Student: The target is the NIF system FeS cluster assembly NifU C-terminal domain-containing protein from the FCB group.

Target sequence: MSLEEKVEKALETVRPYLKADGGDVKVIEITEDGIVKVEMIGACGSCSISPITLKTGIEQAILSHVSEIKSVVAINLAEIKERNGLSDNFCGTVKKS

Starting nanobody, numbered sequentially along its chain: ELQLVESGGGLVQAGGSLTVSCAASGRGSSIQPMGWSRQAPGKERELVAVISNRGYANTADTVKGRFTISRDNAKNTLYLQMNSLKPEDTAMYYCAAARPFSFRFSYWGQGTQVTVSG

Predicted complex (target, then binder):
């Protein structure tokens, strides 16, 4: 099984949850140094759901299943943050419980 | 039901350090992503750090290199180490947890105040 196939298989463990929250993920590149570059799609690009929360879940899926990978980078994280303003807010989050 | 209780807030001088803690109890306390958010008066709440149940962590750019999130799953405790504090870090700091099978934070503590004078 190629490294790309291993990474895609790992991502399938979290895609149902990403899609339930209106998002998805695409693998753009796997570098020789073991860095997976991904693009976050859907709700993470149009909603104030925190991009770092989505990235963290993707990282857990890949890094816990594919030992060859050292880190995951979301190539559109800065664009998503700029589009959503200066903070990583959540859709529907309560201010205080 | 999952409950979150923050502690460790206080007054600190600019450039100083402070650790805040969050005790998690109840059903499912060790199985979901957790995080810290903050809200300064008159500003929107912002998420500053997230950690997965297996310890993979990310921080917001505004605090990157200065704040470190960690968790001790044996103690069901979440930590935020805050270094090189600035007056703009003054806020109420809230512990948060996601539901299982979701990346949306649904459980929130009542917060702990961090005030940075300088």

All structures and binding effects here are computed predictions, not measurements.

What does Asn58Gln, in the nanobody's CDR2, do?

Tutor: It is expected to hurt. Asn58 hydrogen-bonds to Lys55, Thr56 and Glu59 on a target helix, and the variant cannot be placed reliably. Glutamine keeps the amide but holds it one carbon farther out, perhaps overshooting those partners.

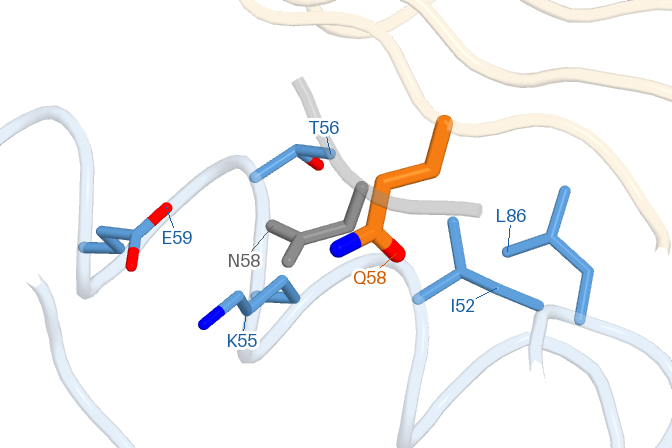
Asn58Gln, with the old side chain gray, the new one orange, and target residues including Lys55, Thr56 and Glu59 blue. Each close-up shows one of several predicted models, with close polar atoms joined by dashes; the text goes by what most predictions agree on, which may be fewer bonds.

Student: What about Asn53Phe and Tyr56Trp in CDR2, together with Phe103Tyr in CDR3?

Tutor: Predicted binding is reduced. Asn53 hydrogen-bonds to the target's Gln60, Tyr56 lies against its Gln60 and Leu63, and Phe103 nestles among its Tyr17, Leu18, Thr53, Leu54 and Gly57. Each mutation adds bulk, but the new arrangement is uncertain and none can be blamed individually.

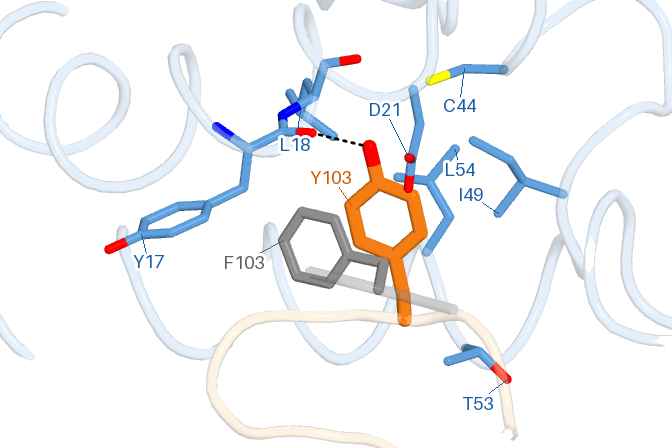
Phe103Tyr among target residues including Tyr17, Leu18, Thr53 and Leu54.

Student: And Phe101Val, in CDR3?

Tutor: It is predicted to be tolerated, without a gain, so the start remains the working design. The Phe101 ring rests on the target's Tyr17 and seems dispensable, although where valine would sit is unclear.

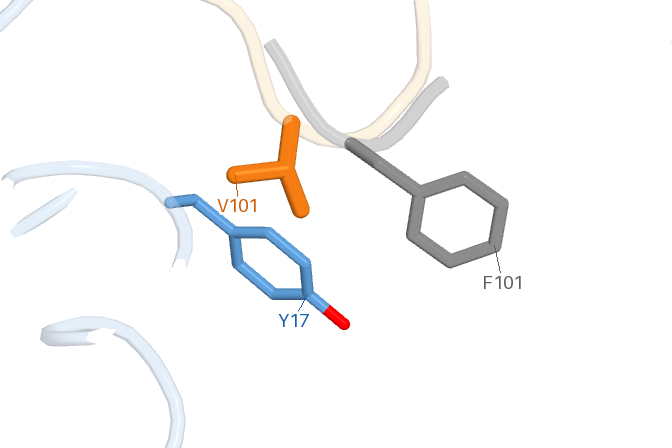
Phe101Val beside the target's Tyr17, with the variant overlaid on the earlier pose.

Student: How does Phe101Gly compare?

Tutor: It scores above the start and becomes the working design. Glycine only grazes the target's Tyr17, so contact does not explain the gain. Its flexible backbone may let CDR3 adopt a shape that neither phenylalanine nor valine favors.

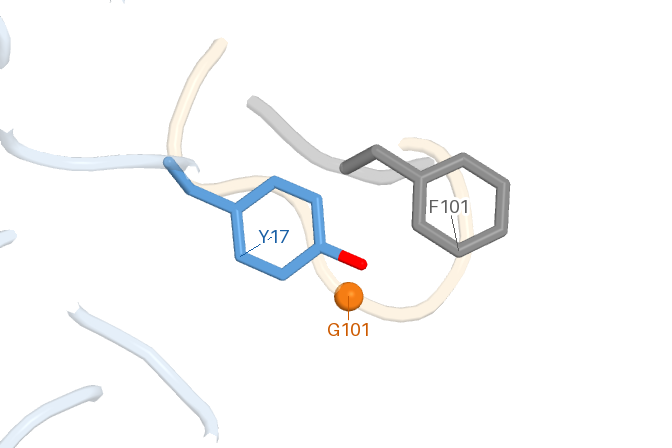
Phe101Gly beside the target's Tyr17.

Student: Back in CDR2, what happens with Arg54Asn?

Tutor: That mutation is predicted to be harmful. Arg54 leans on the target's Gln60 and hydrogen-bonds to it through the backbone. Asparagine may be too short to keep the packing, but there is no dependable model of its contacts.

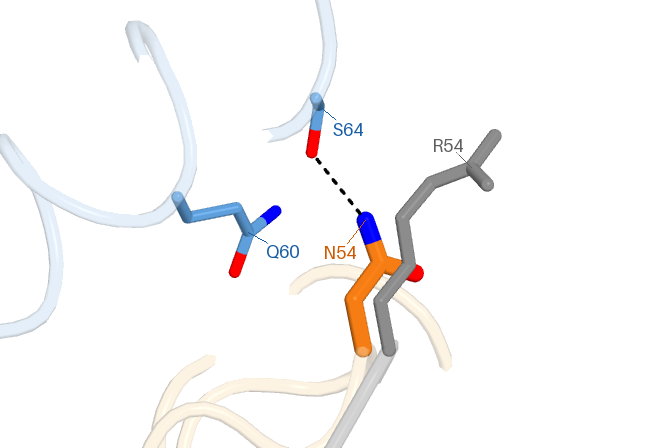
Arg54Asn near the target's Gln60 and Ser64.

Student: What does Phe105Tyr do in CDR3?

Tutor: Predicted binding is essentially unchanged, and the working design keeps Phe105. Phenylalanine just brushes the target's Thr53, whereas tyrosine packs against it and adds a hydrogen bond. That bond may only repay the cost of taking the hydroxyl out of water.

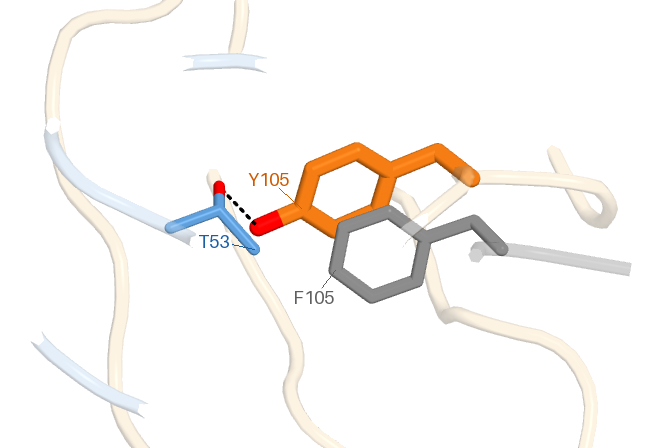
Phe105Tyr next to the target's Thr53.

Student: Suppose Ser52Asn and Asn58Lys in CDR2 come with Phe103Tyr?

Tutor: The variant scores far below the working design, and its position is unresolved. Ser52 hydrogen-bonds to the target's Gln60, where a larger residue may not fit. Lysine would bring positive charge near the target's Lys55, and tyrosine a hydroxyl toward its nonpolar Val14, Leu18 and Leu54. Any of these could contribute.

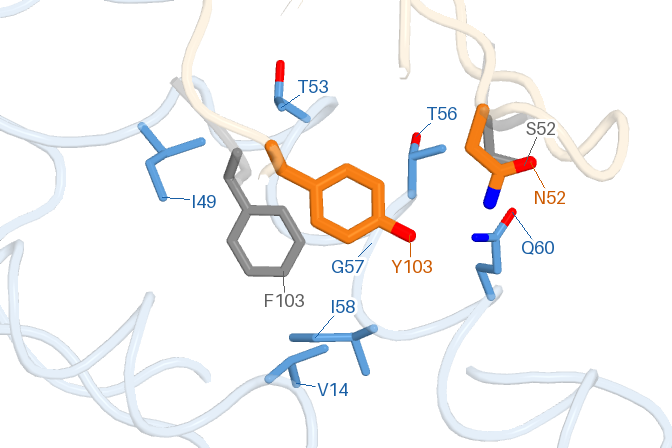
Phe103Tyr and Ser52Asn overlaid on the earlier pose, with target residues including Val14, Thr53, Gly57 and Gln60.

Student: How does Arg54Gln fare?

Tutor: It is expected to hurt. Glutamine is longer than asparagine, yet this variant also lacks a trustworthy placement. Neither amide seems to replace arginine against the target's Gln60, suggesting that its reach, its charge or both matter.

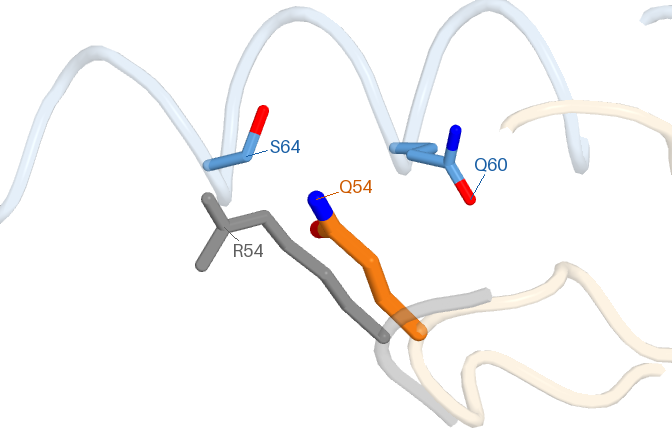
Arg54Gln near the target's Gln60 and Ser64.

Student: And Tyr56Arg, in the same loop?

Tutor: Predicted binding is sharply reduced. Tyrosine offers a flat ring to the target's Gln60 and Leu63. Arginine's contacts cannot be assigned, but a flexible, charged chain probably covers that partly nonpolar surface poorly.

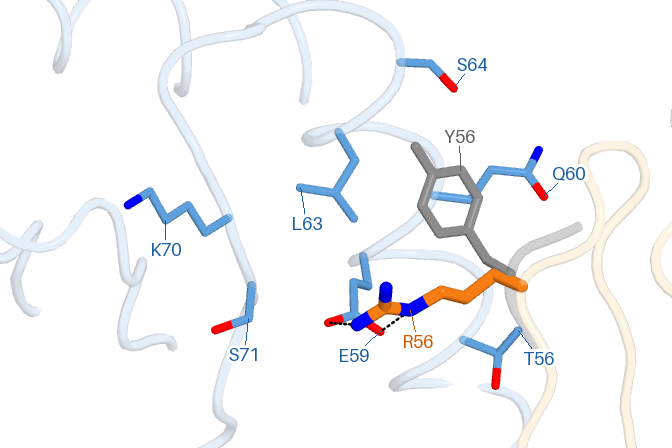
Tyr56Arg with target residues including Glu59, Gln60 and Leu63.

Student: What about Val50Ala, Tyr56Glu and Asn58Asp, all in CDR2?

Tutor: Together they are predicted to be very damaging, and no convincing complex emerges. Alanine shortens a side chain that sits against the target's Ile52, Thr53 and Thr56. The other mutations replace a ring and a hydrogen-bond donor with acids that the target's Glu59 might repel. Their separate effects are unknown.

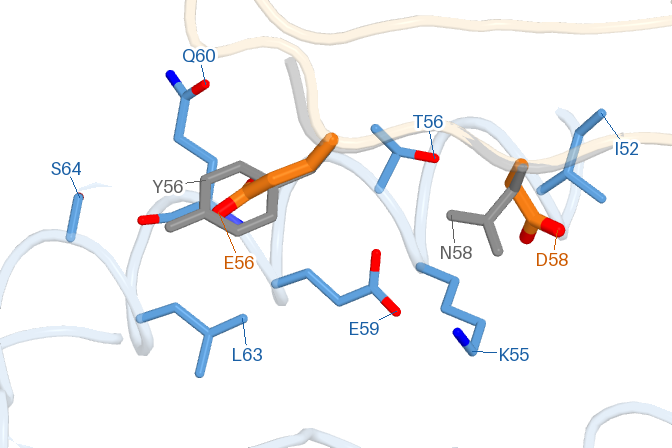
Asn58Asp and Tyr56Glu overlaid on the earlier pose, with target residues including Lys55, Glu59, Gln60 and Leu63.

Student: What does Ala98Pro do in CDR3?

Tutor: It is expected to help, and joins Phe101Gly in the working design. Neither residue makes steady contact with the target, so proline may act by restricting the loop's shape. Elsewhere, the nanobody's Gln32 gains packing against the target's Tyr17, while Asn53 loses its side-chain bond to the target's Gln60. The nanobody's Phe103 and Arg104 also ease away from the target's Leu54 and Asp21, respectively. Those shifts do not clearly explain the gain.

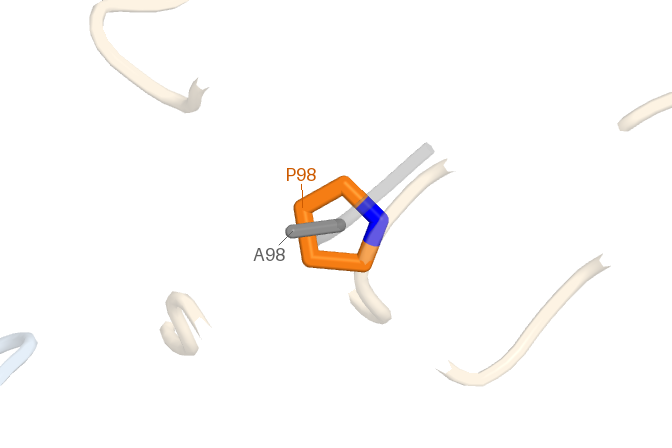
Ala98Pro, with the old binder overlaid on the new pose and no target residue close enough to draw.

Student: How about Ile51Leu and Asn53Gln in CDR2, plus Arg104Gln in CDR3?

Tutor: This variant scores far below the working design. Beforehand, Ile51 hardly reaches the target's Thr56, Asn53 has a backbone hydrogen bond to its Gln60, and Arg104 skims its Asp21 and nearby loops. Losing positive charge near that aspartate may matter, but such light contacts and an uncertain new pose leave the cause open.

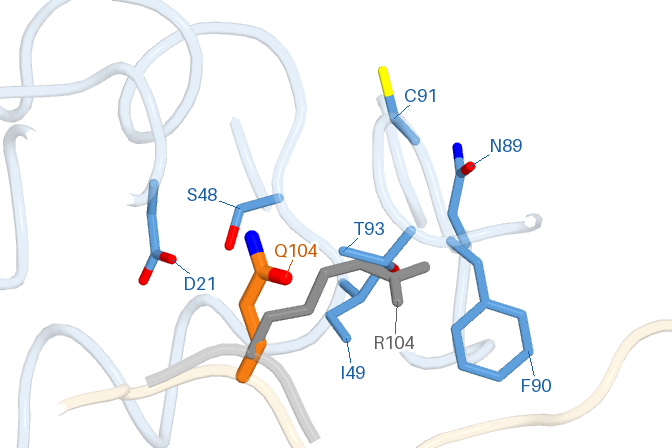
Arg104Gln with target residues including Asp21, Ser48, Ile49 and Cys91.

Student: What if the charge is reversed with Arg54Glu?

Tutor: Predicted binding is greatly reduced, with no clear placement. Glutamate could in principle keep the backbone bond to the target's Gln60, so the side chain is the likelier cause. Taken with the amides, this suggests a preference for positive over neutral, and neutral over negative.

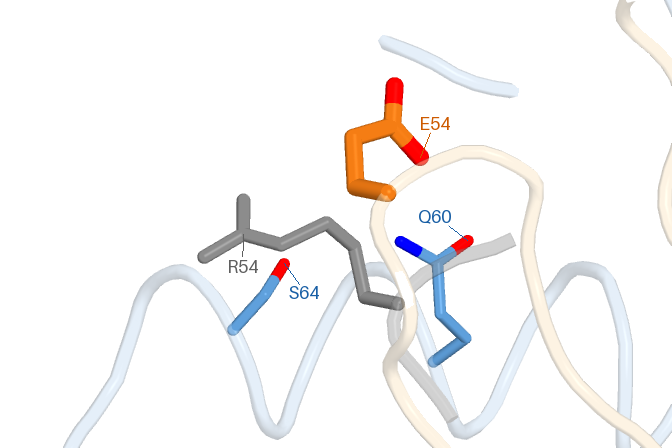
Arg54Glu near the target's Gln60 and Ser64.

Student: What comes of combining Gln32Ala in CDR1 with Tyr56Phe and Phe105Tyr?

Tutor: The combination is predicted to be highly advantageous, and all three enter the working design. Ala32 still meets the target's Tyr17, Phe56 covers its Gln60 and Leu63 without a hydroxyl, and Tyr105 adds a hydrogen bond to its Thr53. The nanobody's Pro33 gains packing against the target's Thr56 and Gly57, as does Phe103 against the target's Thr53, suggesting a closer fit. No single mutation earns the credit, and Phe105Tyr alone is neutral in the earlier design.

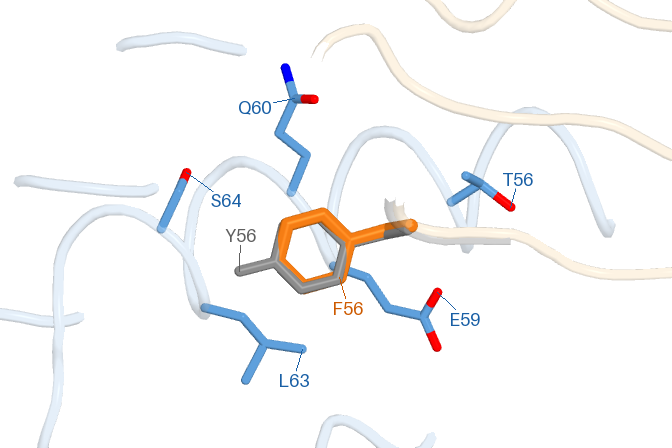
Tyr56Phe with target residues including Gln60 and Leu63.

Student: And Ile51Leu by itself?

Tutor: It scores below the working design. Neither side chain steadily touches the target, so the different branching may shift the nanobody's own packing. Asn58 gains a hydrogen bond to the target's Lys55, but Pro33 loses contact with the target's Gly57.

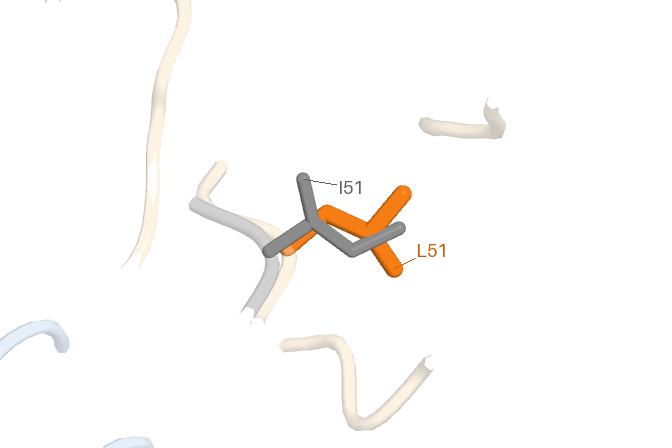
Ile51Leu, with no target residue near enough to show.

Student: What about Val50Gln, Phe103Tyr and Arg104Ile together?

Tutor: They are expected to hurt badly, and the resulting pose is doubtful. Val50 rests on the target's Ile52 and Thr56, and Phe103 fills a largely nonpolar patch, so added polarity may suit neither. Isoleucine also cannot form the salt bridge that Arg104 now makes with the target's Asp21. The blame cannot be apportioned.

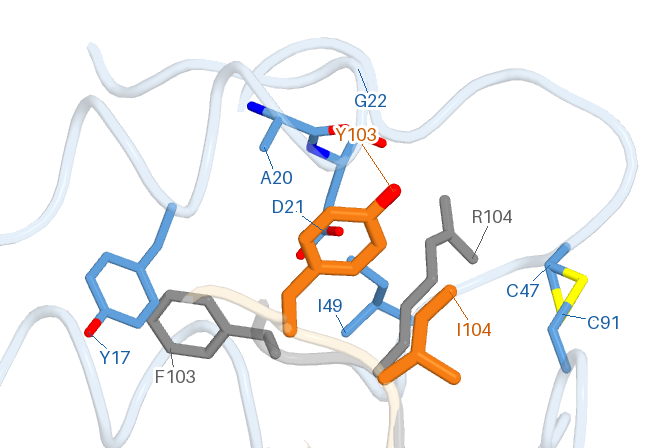
Phe103Tyr and Arg104Ile overlaid on the earlier pose, with target residues including Tyr17, Asp21 and Ile49.

Student: How does Tyr105His turn out?

Tutor: It is predicted to be very harmful. Tyrosine's packing and hydrogen bond with the target's Thr53 dwindle to a glancing touch, and Arg104 loses packing against the target's Asp21. Since phenylalanine matches tyrosine in an earlier design, histidine's smaller, more polar ring probably matters more than the missing bond.

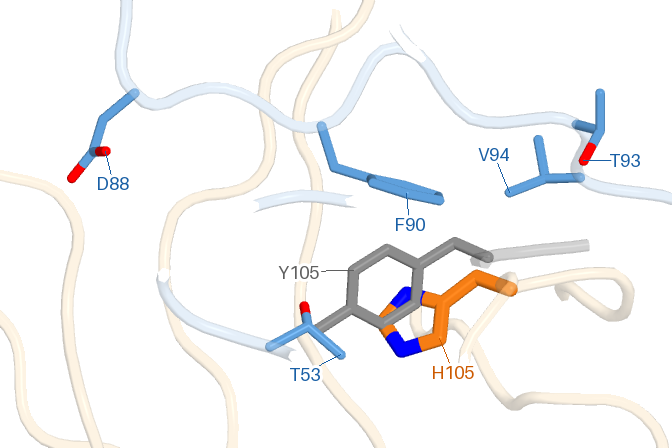
Tyr105His with target residues including Thr53, Asp88 and Phe90.

Student: And Pro33Phe, in CDR1?

Tutor: Predicted binding is much reduced. Proline fits against the target's Thr53, Thr56 and Gly57, while phenylalanine keeps only the latter two. Ser30 also loses its backbone bond to the target's Gln60, and Ile31 its packing on the target's Val14 and Tyr17. The bulky ring plausibly pushes CDR1 away.

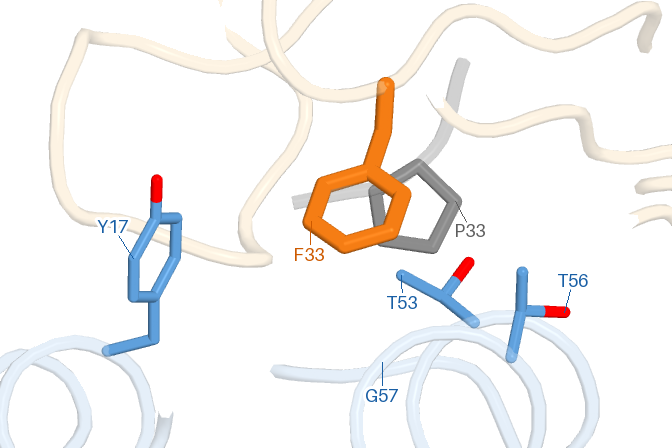
Pro33Phe with the target's Tyr17, Thr53, Thr56 and Gly57.

Student: Which design comes out best overall?

Tutor: The one carrying Gln32Ala, Tyr56Phe, Ala98Pro, Phe101Gly and Phe105Tyr. It scores far above the start, and its interface is predicted with moderate confidence.

Its sequence is: ELQLVESGGGLVQAGGSLTVSCAASGRGSSIAPMGWSRQAPGKERELVAVISNRGFANTADTVKGRFTISRDNAKNTLYLQMNSLKPEDTAMYYCAAPRPGSFRYSYWGQGTQVTVSG

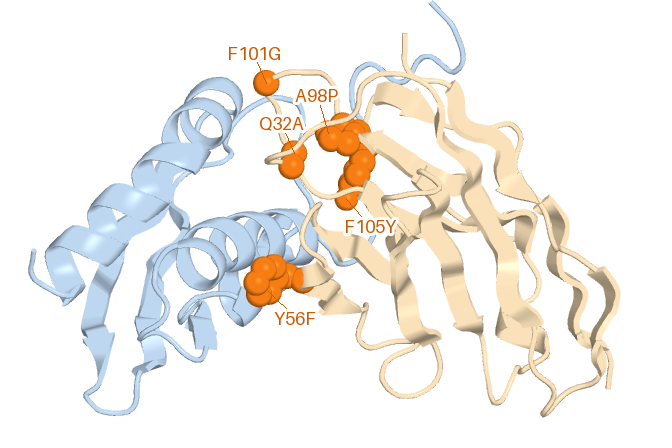
The whole final complex, with the target pale blue, the binder pale orange and side chains that differ from the start as orange spheres.

Student: So what does this target want from a binder?

Tutor: The predictions favor a close fit along the target's helix from Ile52 to Leu63. On the nanobody, that means compact Pro33, long and positive Arg54, an aromatic ring at 56, the short amide of Asn58, and phenylalanine or tyrosine at 105. They also favor Ile51, Pro98 and Gly101, probably for shaping the loops.

The modelled interface also rests on the nanobody's nonpolar Val50 and Phe103, small polar Ser52, and Arg104 paired with the target's Asp21, though these are only changed in combinations. The predictions argue against bulk at 33, an amide or acid at 54, arginine at 56, a longer amide at 58 and histidine at 105. Tyrosine at 103 deserves caution too, since every variant containing it scores below its working design.